# Side-chain requirements for a nanobody against a RelE/ParE family toxin

The site on this type II toxin-antitoxin system RelE/ParE family toxin poses a problem of mixed chemistry. Its helices and adjoining strands place hydrophobic side chains among lysine, arginine and acidic residues, so a binder has to cover nonpolar surface while accommodating charges of both signs.

Target sequence: MLRFRTSEAAKADIRDIERYSRSAFGARAAGEYLRGLRGVFDRIVERPLAGAVVRQFADDLRSVGYRAHRIYYRIEGAEDLVVIRVLHQAQDAASILSDPQ

Starting nanobody (VHH) sequence: QVQLQESGGGSVQAGGSLKLSCAASGRTIDNLAIGWFRQAPGQDREFVATISTRGRTKYADSVKGRFTISRDNAKNTGYLQMNSLKPEDTAVYYCAADYDFYGNITENADYWGQGTQVTVSS

The predicted pose of the binder on its target:
């Protein structure tokens, strides 16, 4: 059973998504968007190997789409599952994910 | 953005009970994990309890069985029921909130309250 973590960068991504969604579409829409995002996190925890392998950034990186965003995660060692980033599809994931840390 | 305000602190004799509240304003807390931390004089801030967005709870070993964390999303408020209080529970108690769906709140949490004093006399 994998230990699930959300990186500090991914938490900041989620905060920014809520803020943007609230400003653009209102509080109800923002809440619904985040609930759906949480549901995708649940599916990743249930089936960690189902996400698309993202070879060009790192060997152990996987991703899953959710609406206008993509969730990047990795399985670290034998027992850790870490969501690394939650990026908007317009962002340059290659540049963002290739930076150390 | 999210402002947290603790209440319910005070002085109580050992063996007594207190219930702390953490009222949030600025937005609803239904997508935020809620946590409680405490800090005694001269000590580092210590994890006490956390509750996930789905109501899953975690406790520090020192409070397990005596403290109960809960939340009422309709009232935009988190709670910490503290029973069987001991002098070593004396501290300032801080409410925290974070965008961690699974309730893994650390000292890097996004939002913090101002703290409420709990004093337990023997």
């Amino acid at each position: 059973m994998l230990r699930f973590r959300t990186s500090e960068a991914a938490k900041a991504d989620i905060r920014d998504i809520e803020r943007y969604s609230r400003s653009a579409f209102g509080a109800r829409a923002a809440g619904e968007y985040l609930r759906g995002l949480r549901g995708v996190f649940d599916r990743i925890v249930e089936r960690p190997l189902a996400g698309a392998v993202v070879r060009q950034f790192a060997d152990d990186l996987r991703s899953v789409g959710y609406r206008a965003h993509r969730i990047y995660y990795r399985i670290e060692g034998a027992e850790d599952l870490v969501v690394i980033r939650v990026l908007h599809q317009a962002q340059d994931a290659a540049s963002i994910l290739s930076d150390p840390q | 953005q999210v402002q947290l305000q603790e209440s319910g602190g005070g002085s109580v004799q050992a063996g007594g009970s207190l219930k702390l509240s953490c009222a949030a304003s600025g937005r609803t807390i239904d997508n935020l994990a809620i946590g409680w931390f405490r800090q005694a004089p001269g000590q580092d801030r210590e994890f006490v309890a956390t509750i996930s967005t789905r109501g899953r709870t975690k406790y520090a070993d020192s409070v397990k069985g005596r403290f109960t964390i809960s939340r009422d999303n309709a009232k935009n408020t988190g709670y910490l029921q503290m029973n069987s209080l001991k002098p070593e529970d004396t501290a300032v108690y801080y409410c925290a909130a974070d965008y961690d769906f699974y309730g893994n709140i650390t000292e890097n949490a996004d939002y913090w309250g101002q703290g409420t004093q709990v004093t337990v006399s023997s």

Residues were numbered sequentially along each chain, without an antibody numbering scheme. All structures and effects reported here came from a structural model and, although plausible, remain untested predictions. Each mutant was compared with its parent, the best design up to that point.

## 1. N31→T and R54→V

Combining N31→T in CDR1 with R54→V in CDR2 left predicted affinity about the same. T31 kept the asparagine's contact with target L34 but lost its hydrogen bond to the backbone of target G31. V54 still touched target R38, removing a pairing of like charges but also giving up the salt bridge to target D42. Gains and losses may have cancelled, and neither substitution was kept.

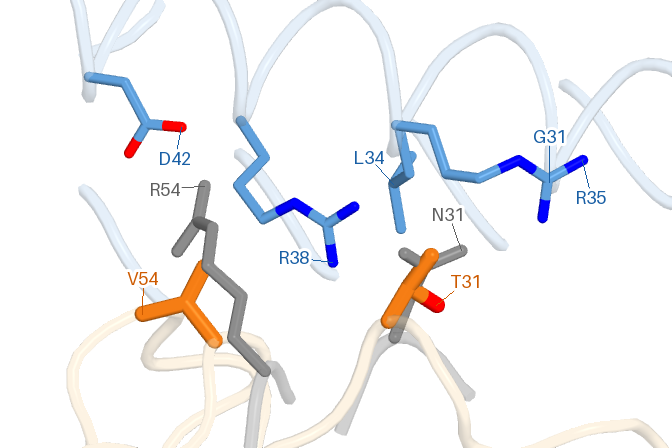
N31→T and R54→V near target G31, L34, R35, R38 and D42, with old side chains in gray, new ones in orange and target residues in blue. Only one of the repeated predictions is pictured each time, with dashes for its possible hydrogen bonds; only those that persist from model to model count as bonds in the text.

## 2. R27→E and A33→G

With R27→E and A33→G, both in CDR1, predicted affinity increased. R27 had formed a salt bridge with target E18 while lying near the like charge of target R22. E27 still touched E18, but now faced it acid to acid. Neither alanine nor glycine at position 33 made steady contact with the target. These contacts did not explain the gain. The double mutant became the parent.

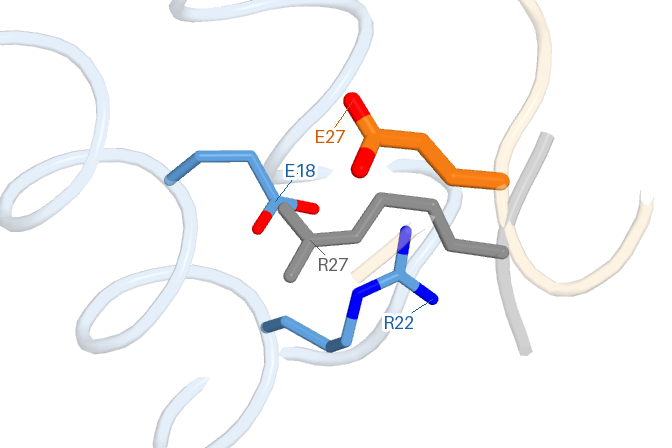
R27→E beside target E18 and R22.

## 3. D100→G

The CDR3 substitution D100→G decreased predicted affinity. D100 had rested against target K11 and formed a salt bridge with it, whereas glycine offered only a backbone hydrogen bond to target T6. Binder N104 also moved its hydrogen bond from the backbone of target F4 to that of T6. The new bonds apparently could not replace a carboxylate paired with the lysine, and D100 was retained.

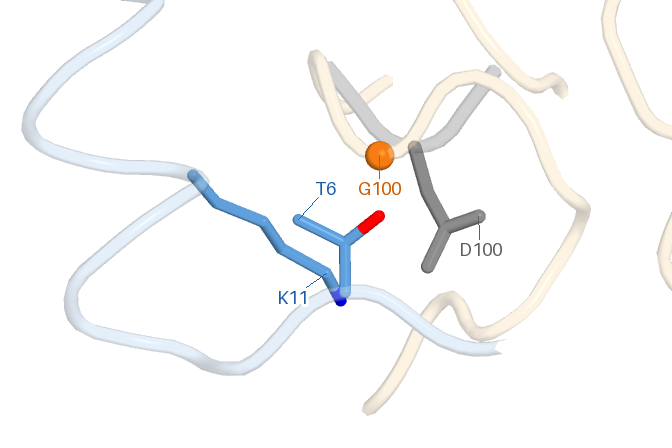
D100→G with target T6 and K11.

## 4. E27→R

Predicted affinity was essentially unchanged by the reversion E27→R. Arginine recovered the salt bridge to target E18 and touched target R22, again bringing like charges together. With an acid and a base both nearby, either charge at position 27 may meet offsetting attraction and repulsion. The result hinted that the earlier gain owed more to G33, perhaps through loop conformation. The parent kept E27.

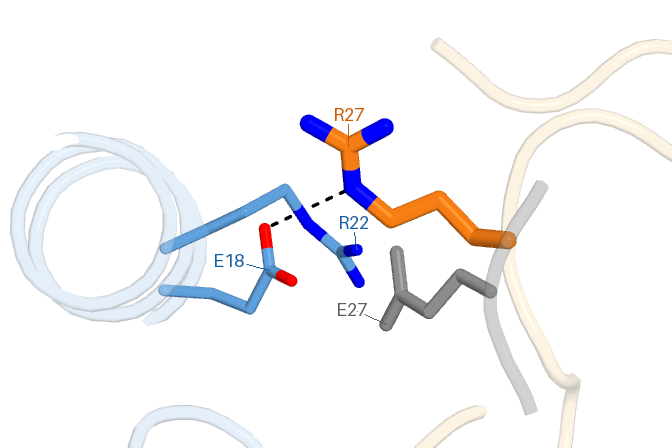
E27→R between target E18 and R22.

## 5. D98→E and D110→N

A large decrease in predicted affinity followed D98→E and D110→N in CDR3. D98 had formed a salt bridge with target K11, close to the like charge of target E8. The longer E98 still touched K11 but paired with target R15 instead. The neutral N110 stayed against R15 without the aspartate's salt bridge. The original arrangement, with a separate acid for each base, seemed preferable, although the two effects could not be separated. Both aspartates were retained.

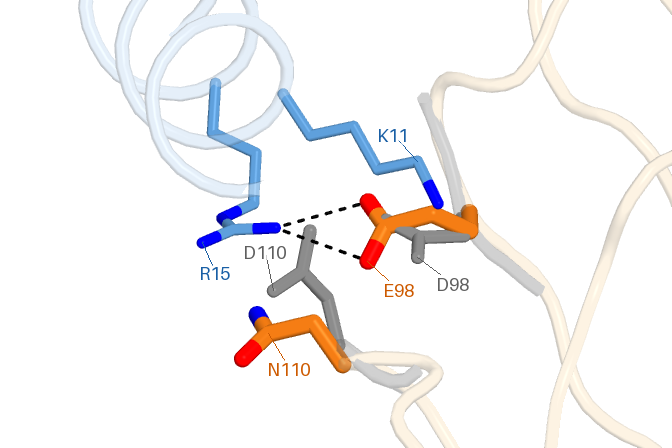
D98→E and D110→N with target K11 and R15.

## 6. F101→Y

F101→Y in CDR3 sharply decreased predicted affinity. The phenylalanine had occupied a largely nonpolar pocket formed by target I14, L37, R38 and F41. The mutant could not be placed reliably on the target, so its contacts were unknown. One plausible cause was the hydroxyl at the ring tip, which is costly to bury without a hydrogen-bonding partner. F101 stayed.

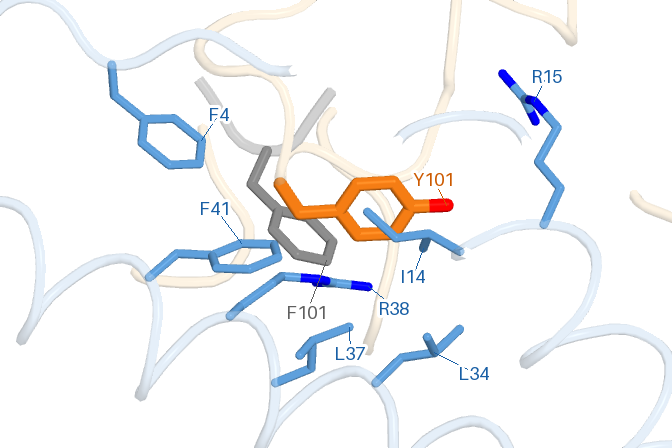
F101→Y among target F4, I14, R15, L34, L37, R38 and F41.

## 7. E27→R and F101→W

Together, E27→R and F101→W produced no appreciable change in predicted affinity. R27 again paired with target E18 near R22, and W101 met the same target residues as phenylalanine: I14, L37, R38 and F41. Nearby, binder Y102 gained contact with target F41, while binder D100 lost its salt bridge to target K11. Since E27→R alone had been neutral, the pocket appeared to tolerate tryptophan, which argued against size alone as the difficulty with tyrosine. The parent was unchanged.

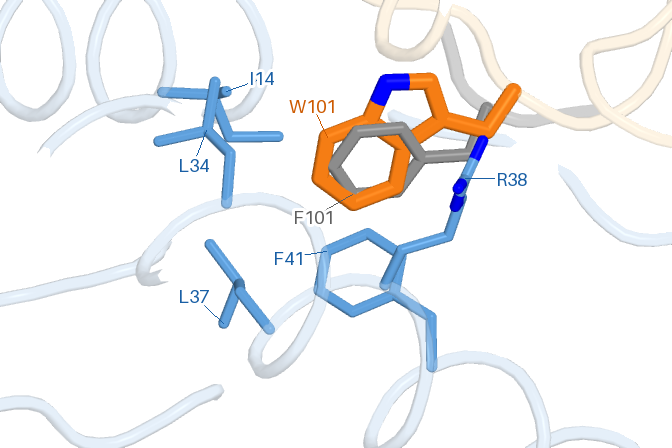
F101→W among target I14, L34, L37, R38 and F41.

## 8. T57→A and Y102→F

Predicted affinity increased with T57→A in CDR2 and Y102→F in CDR3. Position 57 had no steady target contact before or after. Y102 had lain against target F4 and V45 and hydrogen-bonded to target D42. F102 gave up that bond but added contacts with target R5, F41 and V83. Losing the hydroxyl may have let the ring settle further into this mostly hydrophobic patch, although a contribution from A57 could not be excluded. Both substitutions were carried forward.

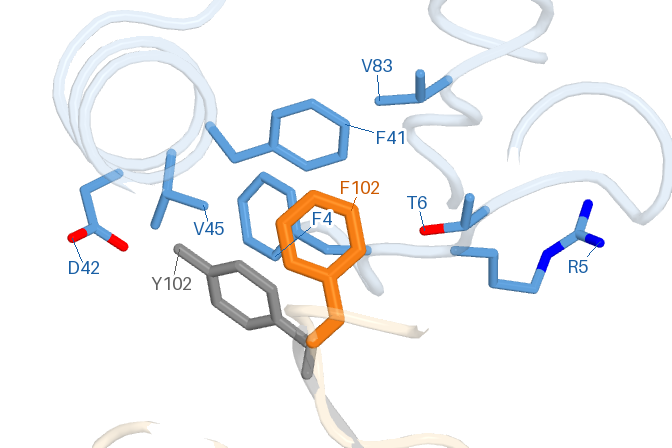
Y102→F with target F4, R5, T6, F41, D42, V45 and V83.

## 9. N31→T

Introduced alone, N31→T increased predicted affinity. In this parent, N31 had touched target L34 and hydrogen-bonded to target R38 and the backbone of target G31. Threonine lost those bonds but lay against both L34 and target R35, a surface that may suit its branched, methyl-bearing side chain. Backbone hydrogen bonds also returned between binder D30 and target R38, and between binder N104 and target K11. In mutant 1, R54→V or the different background may have masked this benefit. T31 entered the parent.

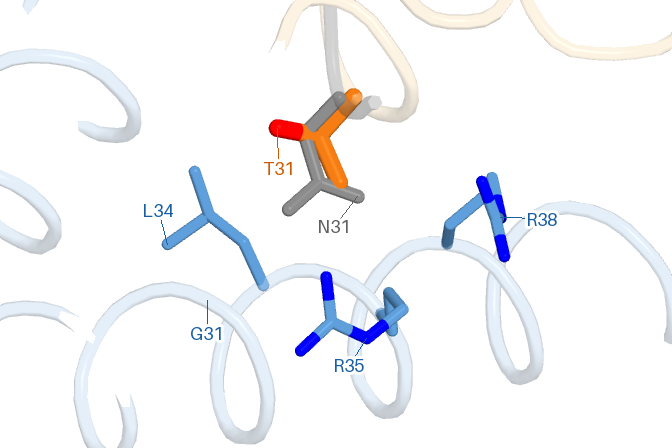
N31→T with target G31, L34, R35 and R38.

## 10. Y99→Q and F102→E

The CDR3 pair Y99→Q and F102→E decreased predicted affinity markedly. Y99 had covered target I14, R15, E18 and L34, and F102 had filled the patch around target F4, F41 and V83. No dependable binding geometry emerged for the mutant. Replacing both rings with polar side chains probably removed much of the hydrophobic contact and may have put a charge against nonpolar surface, but the share of each was unresolved. Neither was adopted.

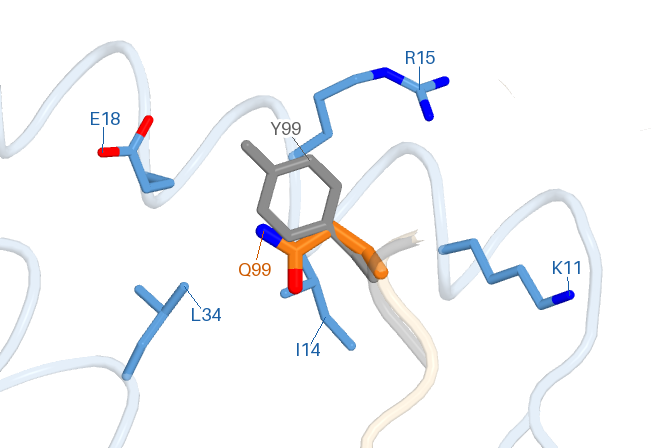
Y99→Q with target K11, I14, R15, E18 and L34.

## 11. F102→M

Predicted affinity decreased with F102→M. Methionine kept the contacts with target F4 and F41 but lost those with target R5, V45 and V83, and binder D100 lost a hydrogen bond to target T6. Hydrophobicity alone thus seemed insufficient, as the narrow, flexible chain covered less of the patch than a flat ring. F102 remained.

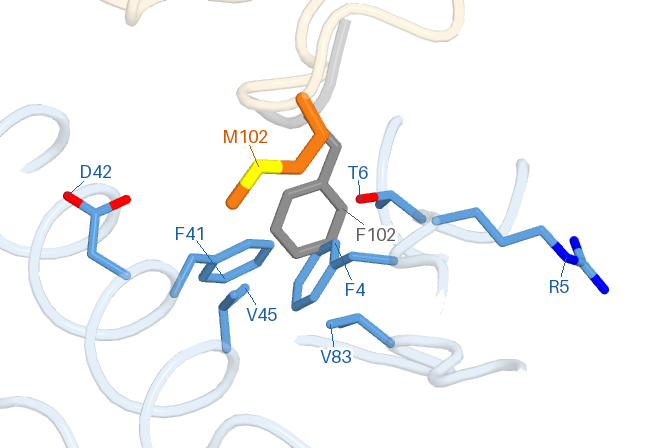
F102→M with target F4, R5, T6, F41, D42, V45 and V83.

## 12. R54→I and F102→V

R54→I with F102→V caused a large decrease in predicted affinity. I54 stayed against target R38 but could not form the arginine's salt bridge to target D42. The short V102 reached only target F4 and R5, leaving F41, V45 and V83 untouched, and the bond from binder D100 to target T6 was again lost. Poor filling of the patch was consistent with the methionine result, though I54 may also have contributed. The mutant was discarded.

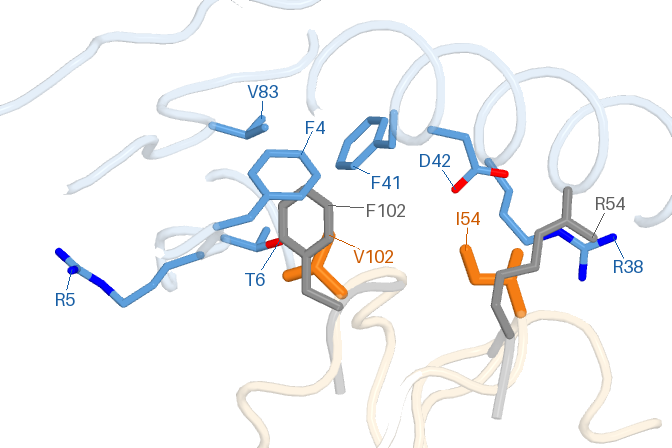
F102→V and R54→I with target F4, R5, T6, R38, F41, D42 and V83.

## 13. T53→E

In CDR2, T53→E decreased predicted affinity steeply. Threonine had rested against target R38, and glutamate kept that contact while adding a salt bridge. Elsewhere, however, binder T31 lost contact with target R35, and target K11 lost both its salt bridge to binder D100 and its hydrogen bond to the backbone of binder N104. Accommodating the longer, charged side chain may have shifted the nanobody at a cost greater than the new ion pair repaid. T53 was kept.

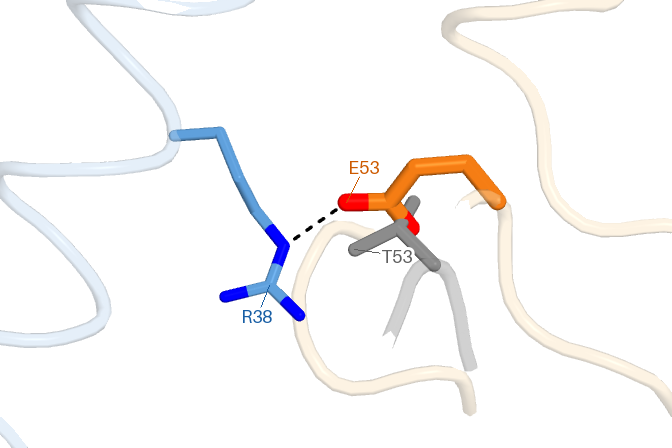
T53→E beside target R38.

## 14. T31→S and F101→W

Predicted affinity decreased greatly with T31→S and F101→W. Serine, lacking threonine's methyl group, touched target L34 but no longer R35. W101 kept the pocket contacts and extended to target L34, while binder D100 lost its bond to target T6 and its close packing with K11. The earlier tolerance of tryptophan cast suspicion on serine, but W101 may have fitted less well in a parent that now carried F102. Neither substitution was retained.

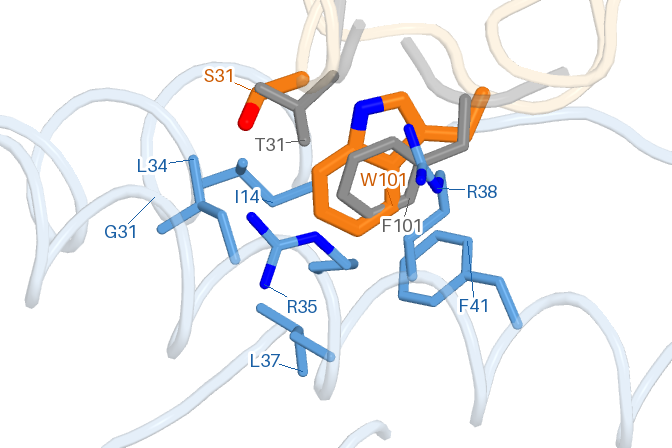
F101→W and T31→S with target I14, G31, L34, R35, L37, R38 and F41.

## 15. R54→S and F101→L

The mutant carrying R54→S and F101→L showed a large decrease in predicted affinity. Its position on the target was too uncertain to assign contacts. Serine could not be expected to replace the salt bridge from R54 to target D42, and the smaller, nonaromatic leucine may have underfilled the pocket at target I14, L37 and F41. Either could have been responsible, and the parent stood.

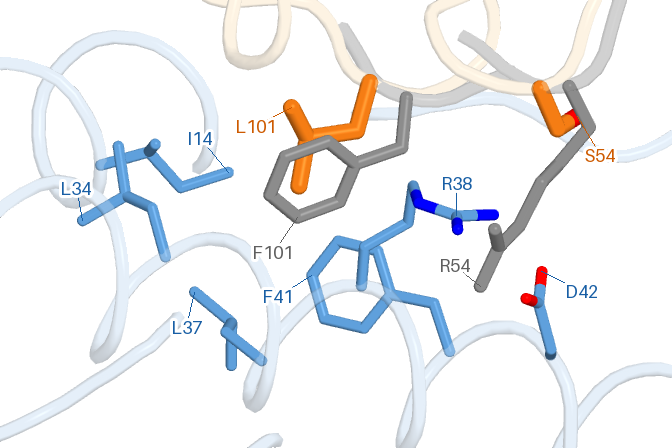
F101→L and R54→S with target I14, L34, L37, R38, F41 and D42.

## 16. D30→E

D30→E in CDR1 made little difference to predicted affinity. D30 had formed a salt bridge with target R35 and a backbone hydrogen bond to target R38. Glutamate preserved both, lay against R35 and added a salt bridge to R38, while binder T53 lost its contact with R38. The extra ion pair brought no evident net benefit, and D30 was retained.

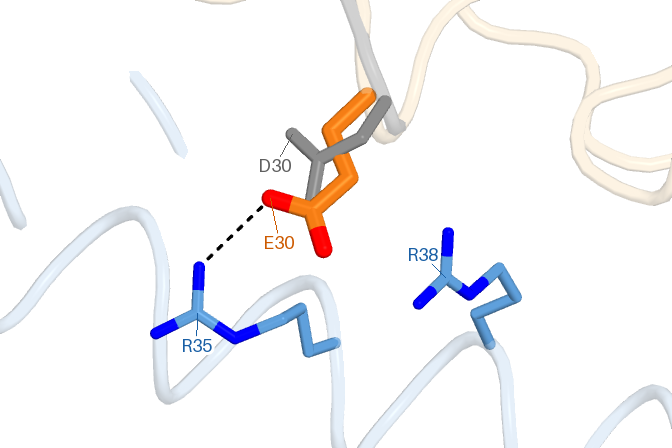
D30→E with target R35 and R38.

## Final design and requirements of the site

Mutant 9 was the best design overall. It carried R27→E, N31→T, A33→G, T57→A and Y102→F, and had a confidently modelled interface and much higher predicted affinity than the starting nanobody.

Final sequence: QVQLQESGGGSVQAGGSLKLSCAASGETIDTLGIGWFRQAPGQDREFVATISTRGRAKYADSVKGRFTISRDNAKNTGYLQMNSLKPEDTAVYYCAADYDFFGNITENADYWGQGTQVTVSS

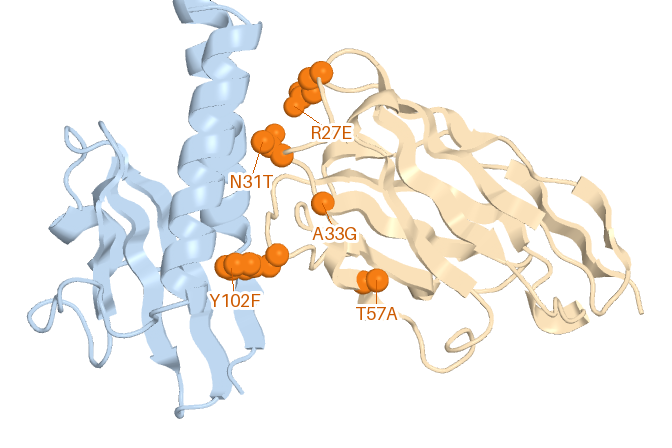
The whole final complex, with the target in pale blue, the binder in pale orange and side chains that differ from the start as orange spheres.

The predictions favored an aromatic core in CDR3: Y99 across target I14, R15, E18 and L34, F101 in the pocket at target I14, L37 and F41, and F102 on the patch around target F4, F41, V45 and V83. Phenylalanine was the most dependable choice at binder positions 101 and 102. Around this core, the favored design placed binder D98 and D100 at target K11, and binder D110 at target R15. It also set binder T31 against target L34 and R35, and kept the small, neutral T53 beside target R38. Binder R54 bridged to target D42, although its contribution was never isolated. Binder position 27 accepted either charge, and position 30 either acid.

The predictions argued against a ring hydroxyl at position 101, smaller or charged side chains at 102, removal of the carboxylate at 100 and glutamate at 53. On this target, they favored well-filled nonpolar pockets and intact pairing with K11 and R15 over additional salt bridges.